Biochemist: Which surface does this antibody Fv cover on the N-terminal domain of GSTU1, a probable glutathione S-transferase from rice?

The target is: KELVLLDFWVSPFGQRCRIAMAEKGLEFEYREEDLGNKSDLLLRSNPVHRKIPVLLHAGRPVSESLVILQYLDDAFPGTP

The starting design is: VH: QVQLQQSGPRLVRPSQTLSLTCAISGDSISTSGYLWSWIRQSPSRGLEWLGRTLYRGGWSNYYAVSVKSRITVNPDTSRNQFTLQLNSVTPEDTALYYCARFTFGLRDDRFRVYWGQGTLVTVSS VL: QSALTQPASVSGSPGQSITISCTGTSSFDVDDIFISWYQQHPDKAPKVLLYDVNKRASGVSSRFSGSKSGNTASLTISGLQAEDQADYHCSSFLSIRRQVFGGGTKLTVL

Folding the sequences together gives this model.
């Protein structure tokens, strides 16, 4: 899928991203990470901090929840 | 208010299947996003998560690696309950079994857990 | 061995402060996870005290506080009272598919 969210169901940071994407009507693939056994994709996509959430847009990573929220507003203008 | 009421046998023989039921009142088991879980407690292992079922556009089940080959957790929407089946039990499965609902909200006080009353199950000949 | 390590017991006198530790194993770091703390009195189910390391559940006294430093999360109980005598468990979800608990700590109020 064009949009993939590397996330953790319990995280309030990931939750904000999921809600923002839903409010903008964006389709995305949700991938649940295990914080005790993080995927290779997560580690490659956020190598400095190795944390969720990470948004992949056409394979290009955007990390940090507030940065992701700003990115979604810039890339998919619509509901603020 | 939301209550989780447990039922099931307190004595199970080795090699048999342990079956427990958790009946829900005050809310629907098919509410999206709640984690309907089984947790057991023993002196030797403390609290141990066994598995859960979750409704989110469909039912998903997740099981602890330690019991994955023997466990099934099933939702039953018509009776508003969920069950635990643990096959091929041994005395090591003797424990106090709890059902629990884990809830994650958006605001303050976002993490809540509702527990059943507990069922002490002894596995013995 | 539990994925989260707690001391087996801790004791204190009324009015004192005590701290219960919860340390991750080499397989994961407490800094990467969201620690919850539960209080459990005899013959009762556990009750949430803290979640997300330091957030108090509704109705929980401000005498209970949480923190983390390095690979260790801590529960601190100030102004210790007789009714605080209970078992205390730390816990975390590692994913929707995996949840872990510490071994538990018995707090005795002298």
């Amino acid at each position: 899928k064009e949009l993939v969210l590397l996330d953790f169901w319990v995280s309030p940071f990931g939750q904000r991203c999921r809600i923002a994407m839903a409010e903008k009507g964006l389709e995305f693939e949700y991938r649940e990470e295990d914080l005790g056994n993080k995927s290779d994709l997560l580690l490659r996509s956020n190598p400095v901090h190795r944390k969720i959430p990470v948004l992949l847009h056409a394979g290009r990573p955007v990390s940090e929840s507030l940065v992701i929220l700003q990115y979604l507003d810039d890339a998919f203008p619509g509901t603020p | 208010q939301v209550q989780l009421q447990q039922s099931g046998p307190r004595l199970v023989r080795p090699s048999q299947t342990l079956s427990l039921t958790c009946a829900i009142s005050g809310d629907s088991i098919s509410t999206s996003g709640y984690l309907w879980s089984w947790i057991r407690q023993s002196p030797s292992r403390g609290l141990e998560w066994l598995g859960r079922t979750l409704y989110r556009g469909g039912w998903s089940n997740y099981y602890a690696v330690s019991v994955k080959s023997r466990i099934t957790v099933n939702p039953d929407t018509s009776r508003n309950q969920f069950t635990l089946q643990l096959n091929s039990v041994t005395p090591e499965d003797t424990a106090l079994y709890y059902c629990a609902r884990f809830t994650f909200g958006l605001r303050d006080d976002r993490f809540r857990v509702y527990w059943g009353q507990g069922t002490l199950v002894t596995v013995s000949s | 061995q539990s994925a989260l390590t707690q001391p087996a017991s801790v004791s204190g006198s009324p009015g004192q402060s005590i701290t219960i530790s919860c340390t991750g194993t080499s397989s994961f770091d407490v800094d990467d996870i969201f620690i919850s703390w539960y209080q459990q009195h005899p013959d009762k189910a556990p009750k949430v005290l803290l979640y997300d390391v330091n957030k108090r559940a509704s109705g929980v006294s401000s005498r209970f506080s949480g923190s983390k430093s390095g690979n260790t999360a801590s529960l601190t109980i100030s102004g210790l009272q007789a009714e605080d005598q209970a078992d205390y468990h730390c816990s975390s979800f590692l994913s929707i598919r995996r949840q872990v608990f510490g071994g538990g700590t018995k707090l005795t109020v002298l």

Structural biologist: Mostly two loops, one largely hydrophobic and one rich in charges, plus neighbouring helix and strand residues. All structures and binding outcomes here are computed, not measured. Numbering is sequential along each chain. HC and LC mark the binder's heavy and light chains, and unmarked residues are the target's.

Biochemist: Does a mutant with HC G to Y at position 33, LC I to D at position 33 and LC I to L at position 96 enhance binding?

Structural biologist: HC G33 grazes W9, LC I33 contacts L35, and LC I96 lies against W9 and E32, its backbone hydrogen-bonding to E32. Yes, predicted binding improves, making this the parent for further changes. HC Y33 rests on W9, while LC L96 keeps the packing without the bond and LC D33 has no stable contact. Covering W9 may help, but no change is isolated.

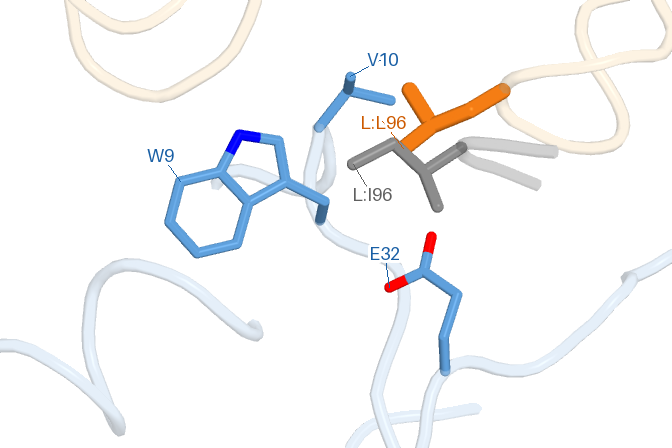
LC I to L at position 96, with the old side chain gray, the new orange, and target W9, V10 and E32 blue. The close-ups each come from a single predicted structure, whose polar contacts are dashed; the text goes by what most predictions agree on, which may be fewer bonds.

Biochemist: Is binding worse or better with HC L to Q at position 106, HC R to I at position 110 and LC D to Q at position 32?

Structural biologist: HC L106 covers P12, Q15 and R16, HC R110 meets P12, and LC D32 pairs with K38. The prediction is worse. LC Q32 hydrogen-bonds to K38 and touches L35 and K51, but both HC replacements largely disengage, which probably outweighs that.

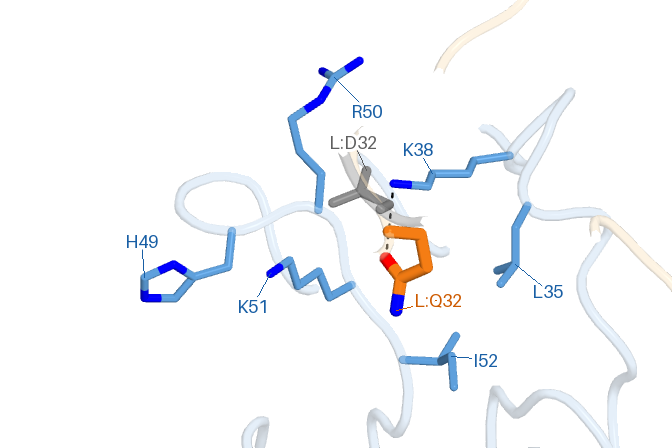
LC D to Q at position 32, near L35, K38 and K51.

Biochemist: Would I regret ordering HC G to M at position 105, HC L to F at position 106 and LC S to F at position 95?

Structural biologist: HC G105 brushes Q15, HC L106 covers P12, Q15 and R16, and LC S95 contacts D34. Probably, as modelled binding gets far worse. No reliable arrangement emerges, so crowding by the larger side chains is only a guess.

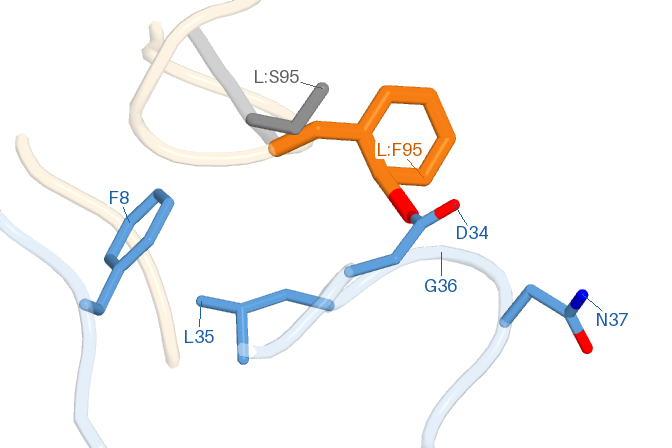
LC S to F at position 95, near F8, D34 and L35.

Biochemist: What happens with LC L to P at position 94?

Structural biologist: The leucine touches L35 and G36 and shares a backbone hydrogen bond with L35. Binding is predicted to improve, and this becomes the parent. Proline keeps both L35 interactions, and LC D29 gains a backbone bond to G36, although the salt bridge from LC D32 to K38 goes. Proline may steady the loop in a shape that fits.

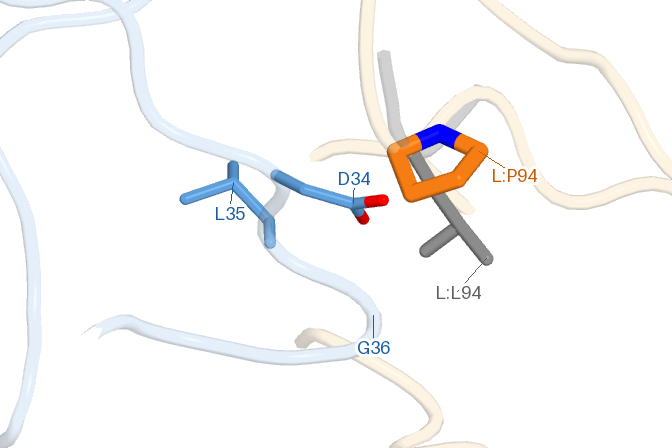
LC L to P at position 94, beside D34, L35 and G36.

Biochemist: Can you tell me whether binding gets worse or better with HC R to K at position 56, HC R to E at position 110 and LC D to E at position 33?

Structural biologist: HC R56 lies on W9, HC R110 lies on P12, and LC D33 skims K51. Far worse, by prediction. HC K56 retains W9 and LC E33 reaches F13, but HC E110 disengages and HC Y33 loses a hydrogen bond to R18. The charge reversal is a plausible contributor.

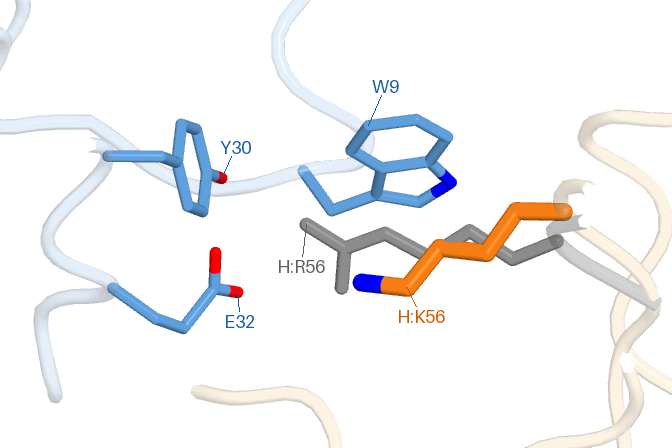
HC R to K at position 56, near W9, Y30 and E32.

Biochemist: Does combining HC S to T at position 32, LC D to G at position 31 and LC R to K at position 97 enhance binding?

Structural biologist: Only LC D31 has stable contacts, touching L35 and pairing with K38. Yes, predicted binding improves slightly, giving a new parent. LC G31 grazes L35, HC T32 grazes W9, and LC K97 stays unengaged. LC D32 takes over L35 and K38, while HC R56 gains a salt bridge to E32, so the benefit may be indirect.

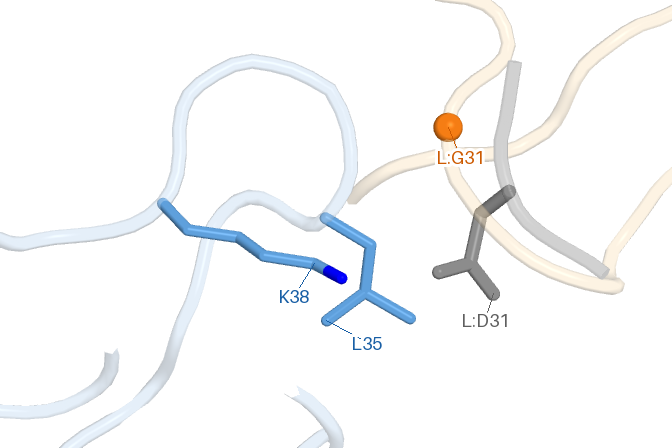
LC D to G at position 31, beside L35 and K38.

Biochemist: Is binding worse or better with HC F to I at position 104, HC R to F at position 110 and LC S to R at position 95?

Structural biologist: HC F104 covers V10, HC R110 touches P12 and hydrogen-bonds to V10's backbone, and LC S95 meets D34. Computed binding is far worse, with no trustworthy placement. Phenylalanine cannot supply arginine's hydrogen bond, which may contribute.

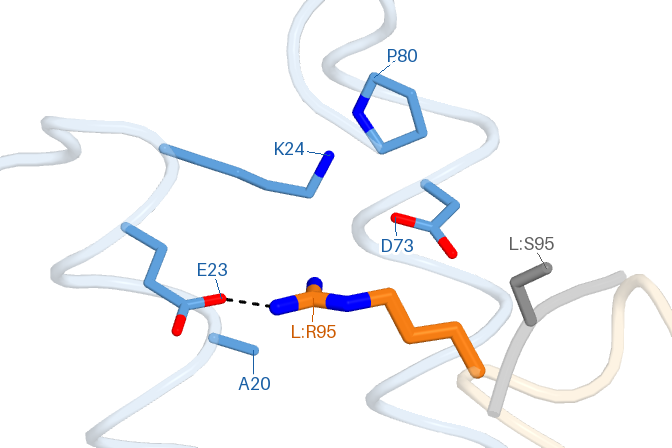
LC S to R at position 95, with the parent overlaid on the new pose near E23, K24 and D73.

Biochemist: Would I regret ordering HC R to Y at position 56, HC G to V at position 105 and LC F to M at position 93?

Structural biologist: HC R56 engages W9 and E32. HC G105 skims P12 and Q15, as LC F93 does F8 and V10. Probably, since predicted binding falls sharply. HC Y56 contacts W9, R18 and Y30 but lacks the salt bridge, HC V105 disengages, and LC M93 stays marginal. Hydrogen bonds to V10, R16 and R18 disappear, suggesting that extra packing does not repay the polar losses.

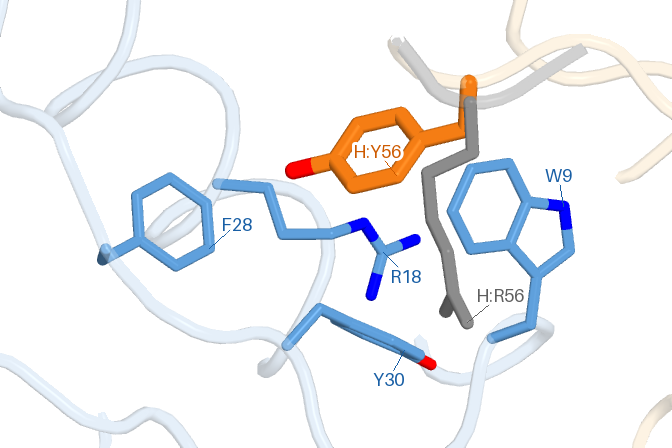
HC R to Y at position 56, with the parent overlaid on the new pose near W9, R18 and Y30.

Biochemist: What happens with HC L to W at position 54, HC F to W at position 104 and LC R to K at position 98?

Structural biologist: HC L54 brushes W9, HC F104 covers V10, and LC R98 forms a salt bridge with D34. Binding is expected to deteriorate greatly. The placement is too uncertain for contacts to explain why.

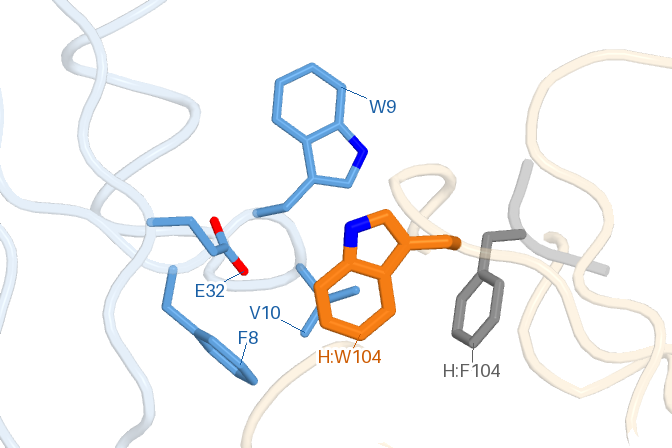
HC F to W at position 104, with the parent overlaid on the new pose near F8, W9 and V10.

Biochemist: Does binding get worse or better with HC R to K at position 56, HC L to Y at position 106 and HC R to E at position 110?

Structural biologist: HC R56 engages W9 and E32, HC L106 meets P12, Q15 and R16, and HC R110 holds V10 and P12. Far worse, the prediction says, with no dependable pose. Both arginine changes also appear in an earlier poor mutant, which casts suspicion on them without separating them.

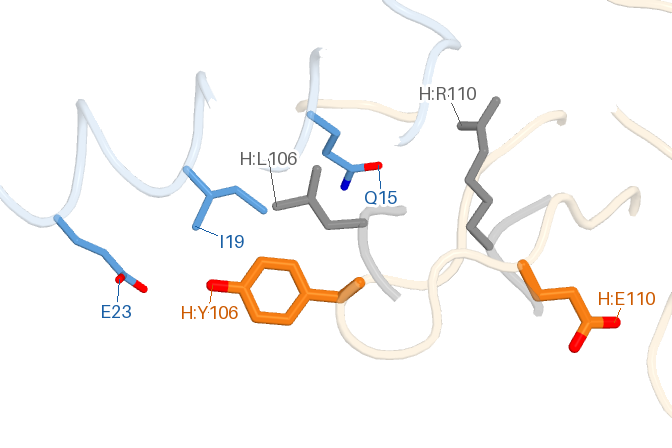
HC L to Y at position 106 and R to E at position 110, with the parent overlaid on the new pose near Q15, I19 and E23.

Biochemist: Do LC G to I at position 31, LC F to T at position 34 and LC P to L at position 94 enhance binding?

Structural biologist: LC G31 grazes L35, LC F34 spans F8, V10, S11 and L35, and LC P94 bonds to L35's backbone. No, modelled binding drops greatly, leaving the arrangement unresolved. Losing an aromatic ring that bridges both target loops could matter, as could losing the proline.

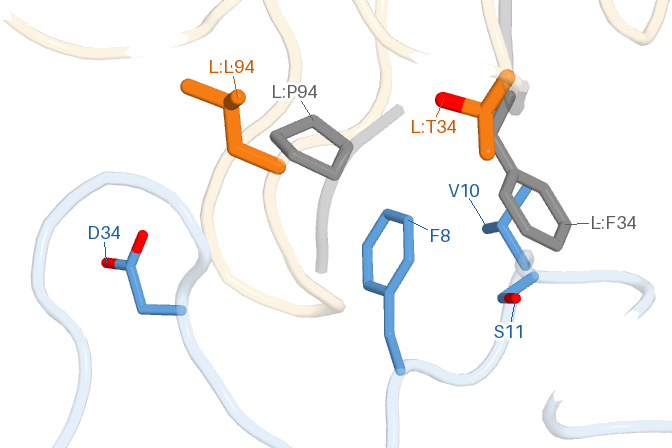
LC F to T at position 34 and P to L at position 94, with the parent overlaid on the new pose near F8, V10, S11 and D34.

Biochemist: Is binding worse or better with just HC R to M at position 110?

Structural biologist: The arginine rests against P12 and hydrogen-bonds to V10's backbone. Predicted binding is worse. Methionine makes no lasting contact, suggesting that this site needs arginine's hydrogen-bond donor as well as its length. That fits the poor mutants carrying isoleucine, glutamate or phenylalanine here.

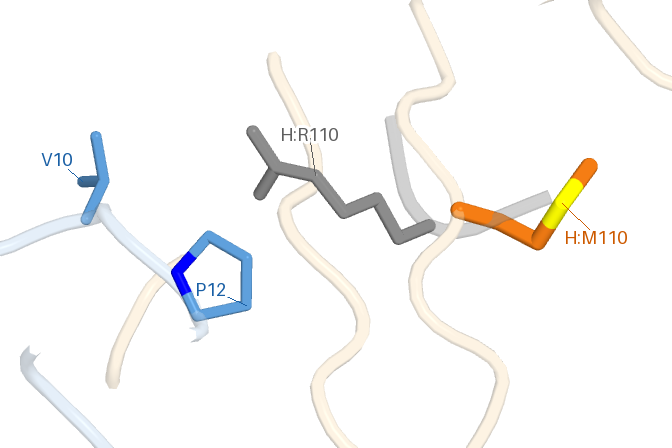
HC R to M at position 110, beside V10 and P12.

Biochemist: Would I regret ordering HC F to S at position 104, LC G to P at position 31 and LC D to M at position 32?

Structural biologist: HC F104 covers V10, LC G31 grazes L35, and LC D32 engages L35 and K38. Probably, because computed binding is far worse. HC S104 still touches V10 and LC P31 meets L35, but LC M32 disengages and HC R110 loses V10 and P12. The missing salt bridge and arginine contacts may be responsible.

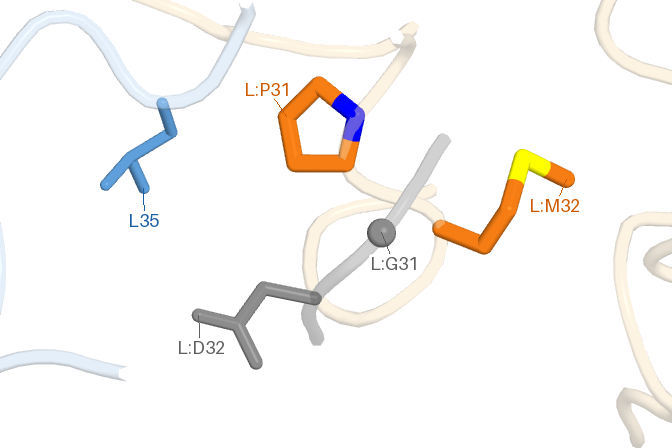
LC D to M at position 32 and G to P at position 31, with the parent overlaid on the new pose near L35.

Biochemist: What happens with HC L to Y at position 106 alone?

Structural biologist: The leucine contacts P12 and Q15, and its backbone bonds to R16. Predicted binding stays about level, so the parent stands. Tyrosine keeps those interactions and adds packing against R16 and I19, perhaps offset by lost LC salt bridges to K38 and K51.

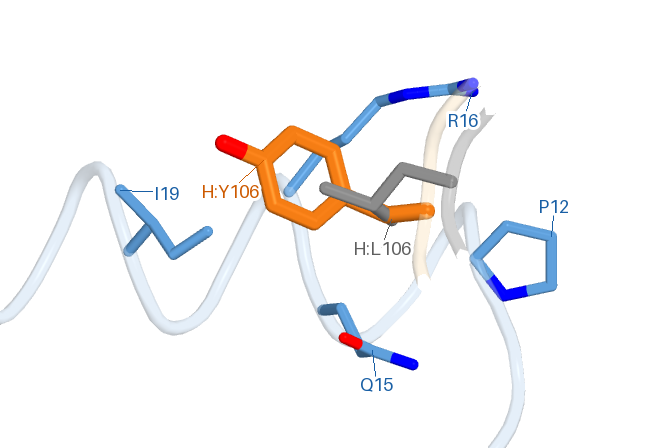
HC L to Y at position 106, near P12, Q15, R16 and I19.

Biochemist: Can you tell me how binding fares with HC D to T at position 108, LC D to N at position 29 and LC P to L at position 94?

Structural biologist: HC D108 has no stable contact, LC D29 skims G36, and LC P94 bonds to L35's backbone. It is predicted to be far worse. Local contacts change little, but HC Y33 loses Q15 and R18, and HC R56 loses E32. Removing the proline may let the binder shift, though the other changes could share the blame.

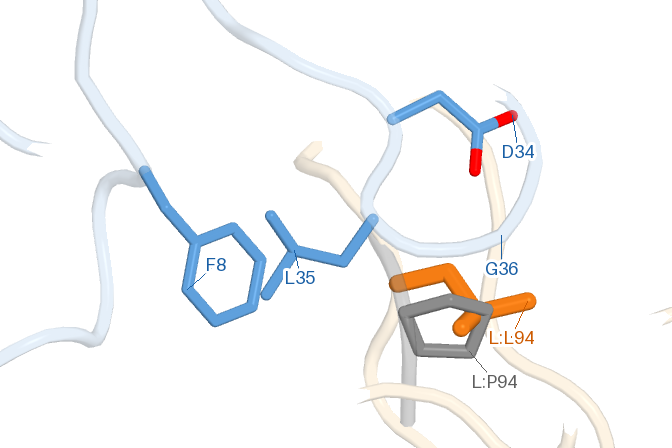
LC P to L at position 94, near F8, D34, L35 and G36.

Biochemist: Which design comes out best overall?

Structural biologist: The current parent, carrying HC T32 and Y33 with LC G31, D33, P94, L96 and K97. Its predicted binding is far better than the starting design's, with moderate confidence in the interface.

Its sequence is: VH: QVQLQQSGPRLVRPSQTLSLTCAISGDSISTTYYLWSWIRQSPSRGLEWLGRTLYRGGWSNYYAVSVKSRITVNPDTSRNQFTLQLNSVTPEDTALYYCARFTFGLRDDRFRVYWGQGTLVTVSS VL: QSALTQPASVSGSPGQSITISCTGTSSFDVGDDFISWYQQHPDKAPKVLLYDVNKRASGVSSRFSGSKSGNTASLTISGLQAEDQADYHCSSFPSLKRQVFGGGTKLTVL

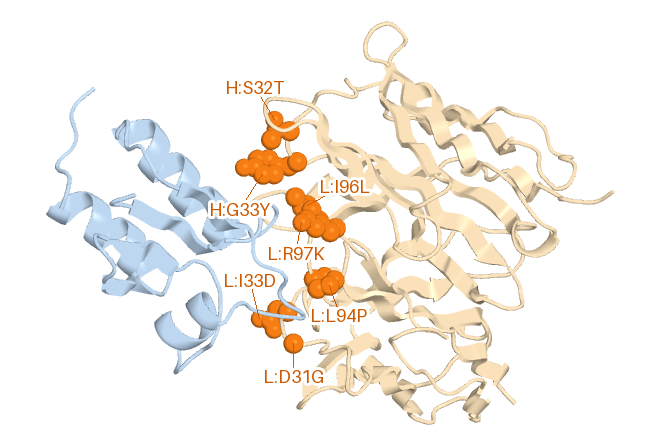
The final complex, with the target pale blue, the binder pale orange and the changed side chains as orange spheres.

Biochemist: What does this target want from a binder?

Structural biologist: The predictions favor aromatic and hydrophobic cover over F8, W9 and V10, supplied by HC Y33, HC F104, LC F34 and LC L96. Around that sit complementary charges: HC R56 with E32, LC R98 with D34, LC D32 with K38 and LC D33 with K51.

The clearest preferences, from single changes, are for HC R110, bonding to V10's backbone, and LC P94, bonding to L35's. HC position 106 accepts leucine or tyrosine. The predictions argue against replacing that arginine or proline. Less certainly, since those changes come in groups, they also disfavor enlarging HC G105 or LC S95 and trading salt bridges for extra packing.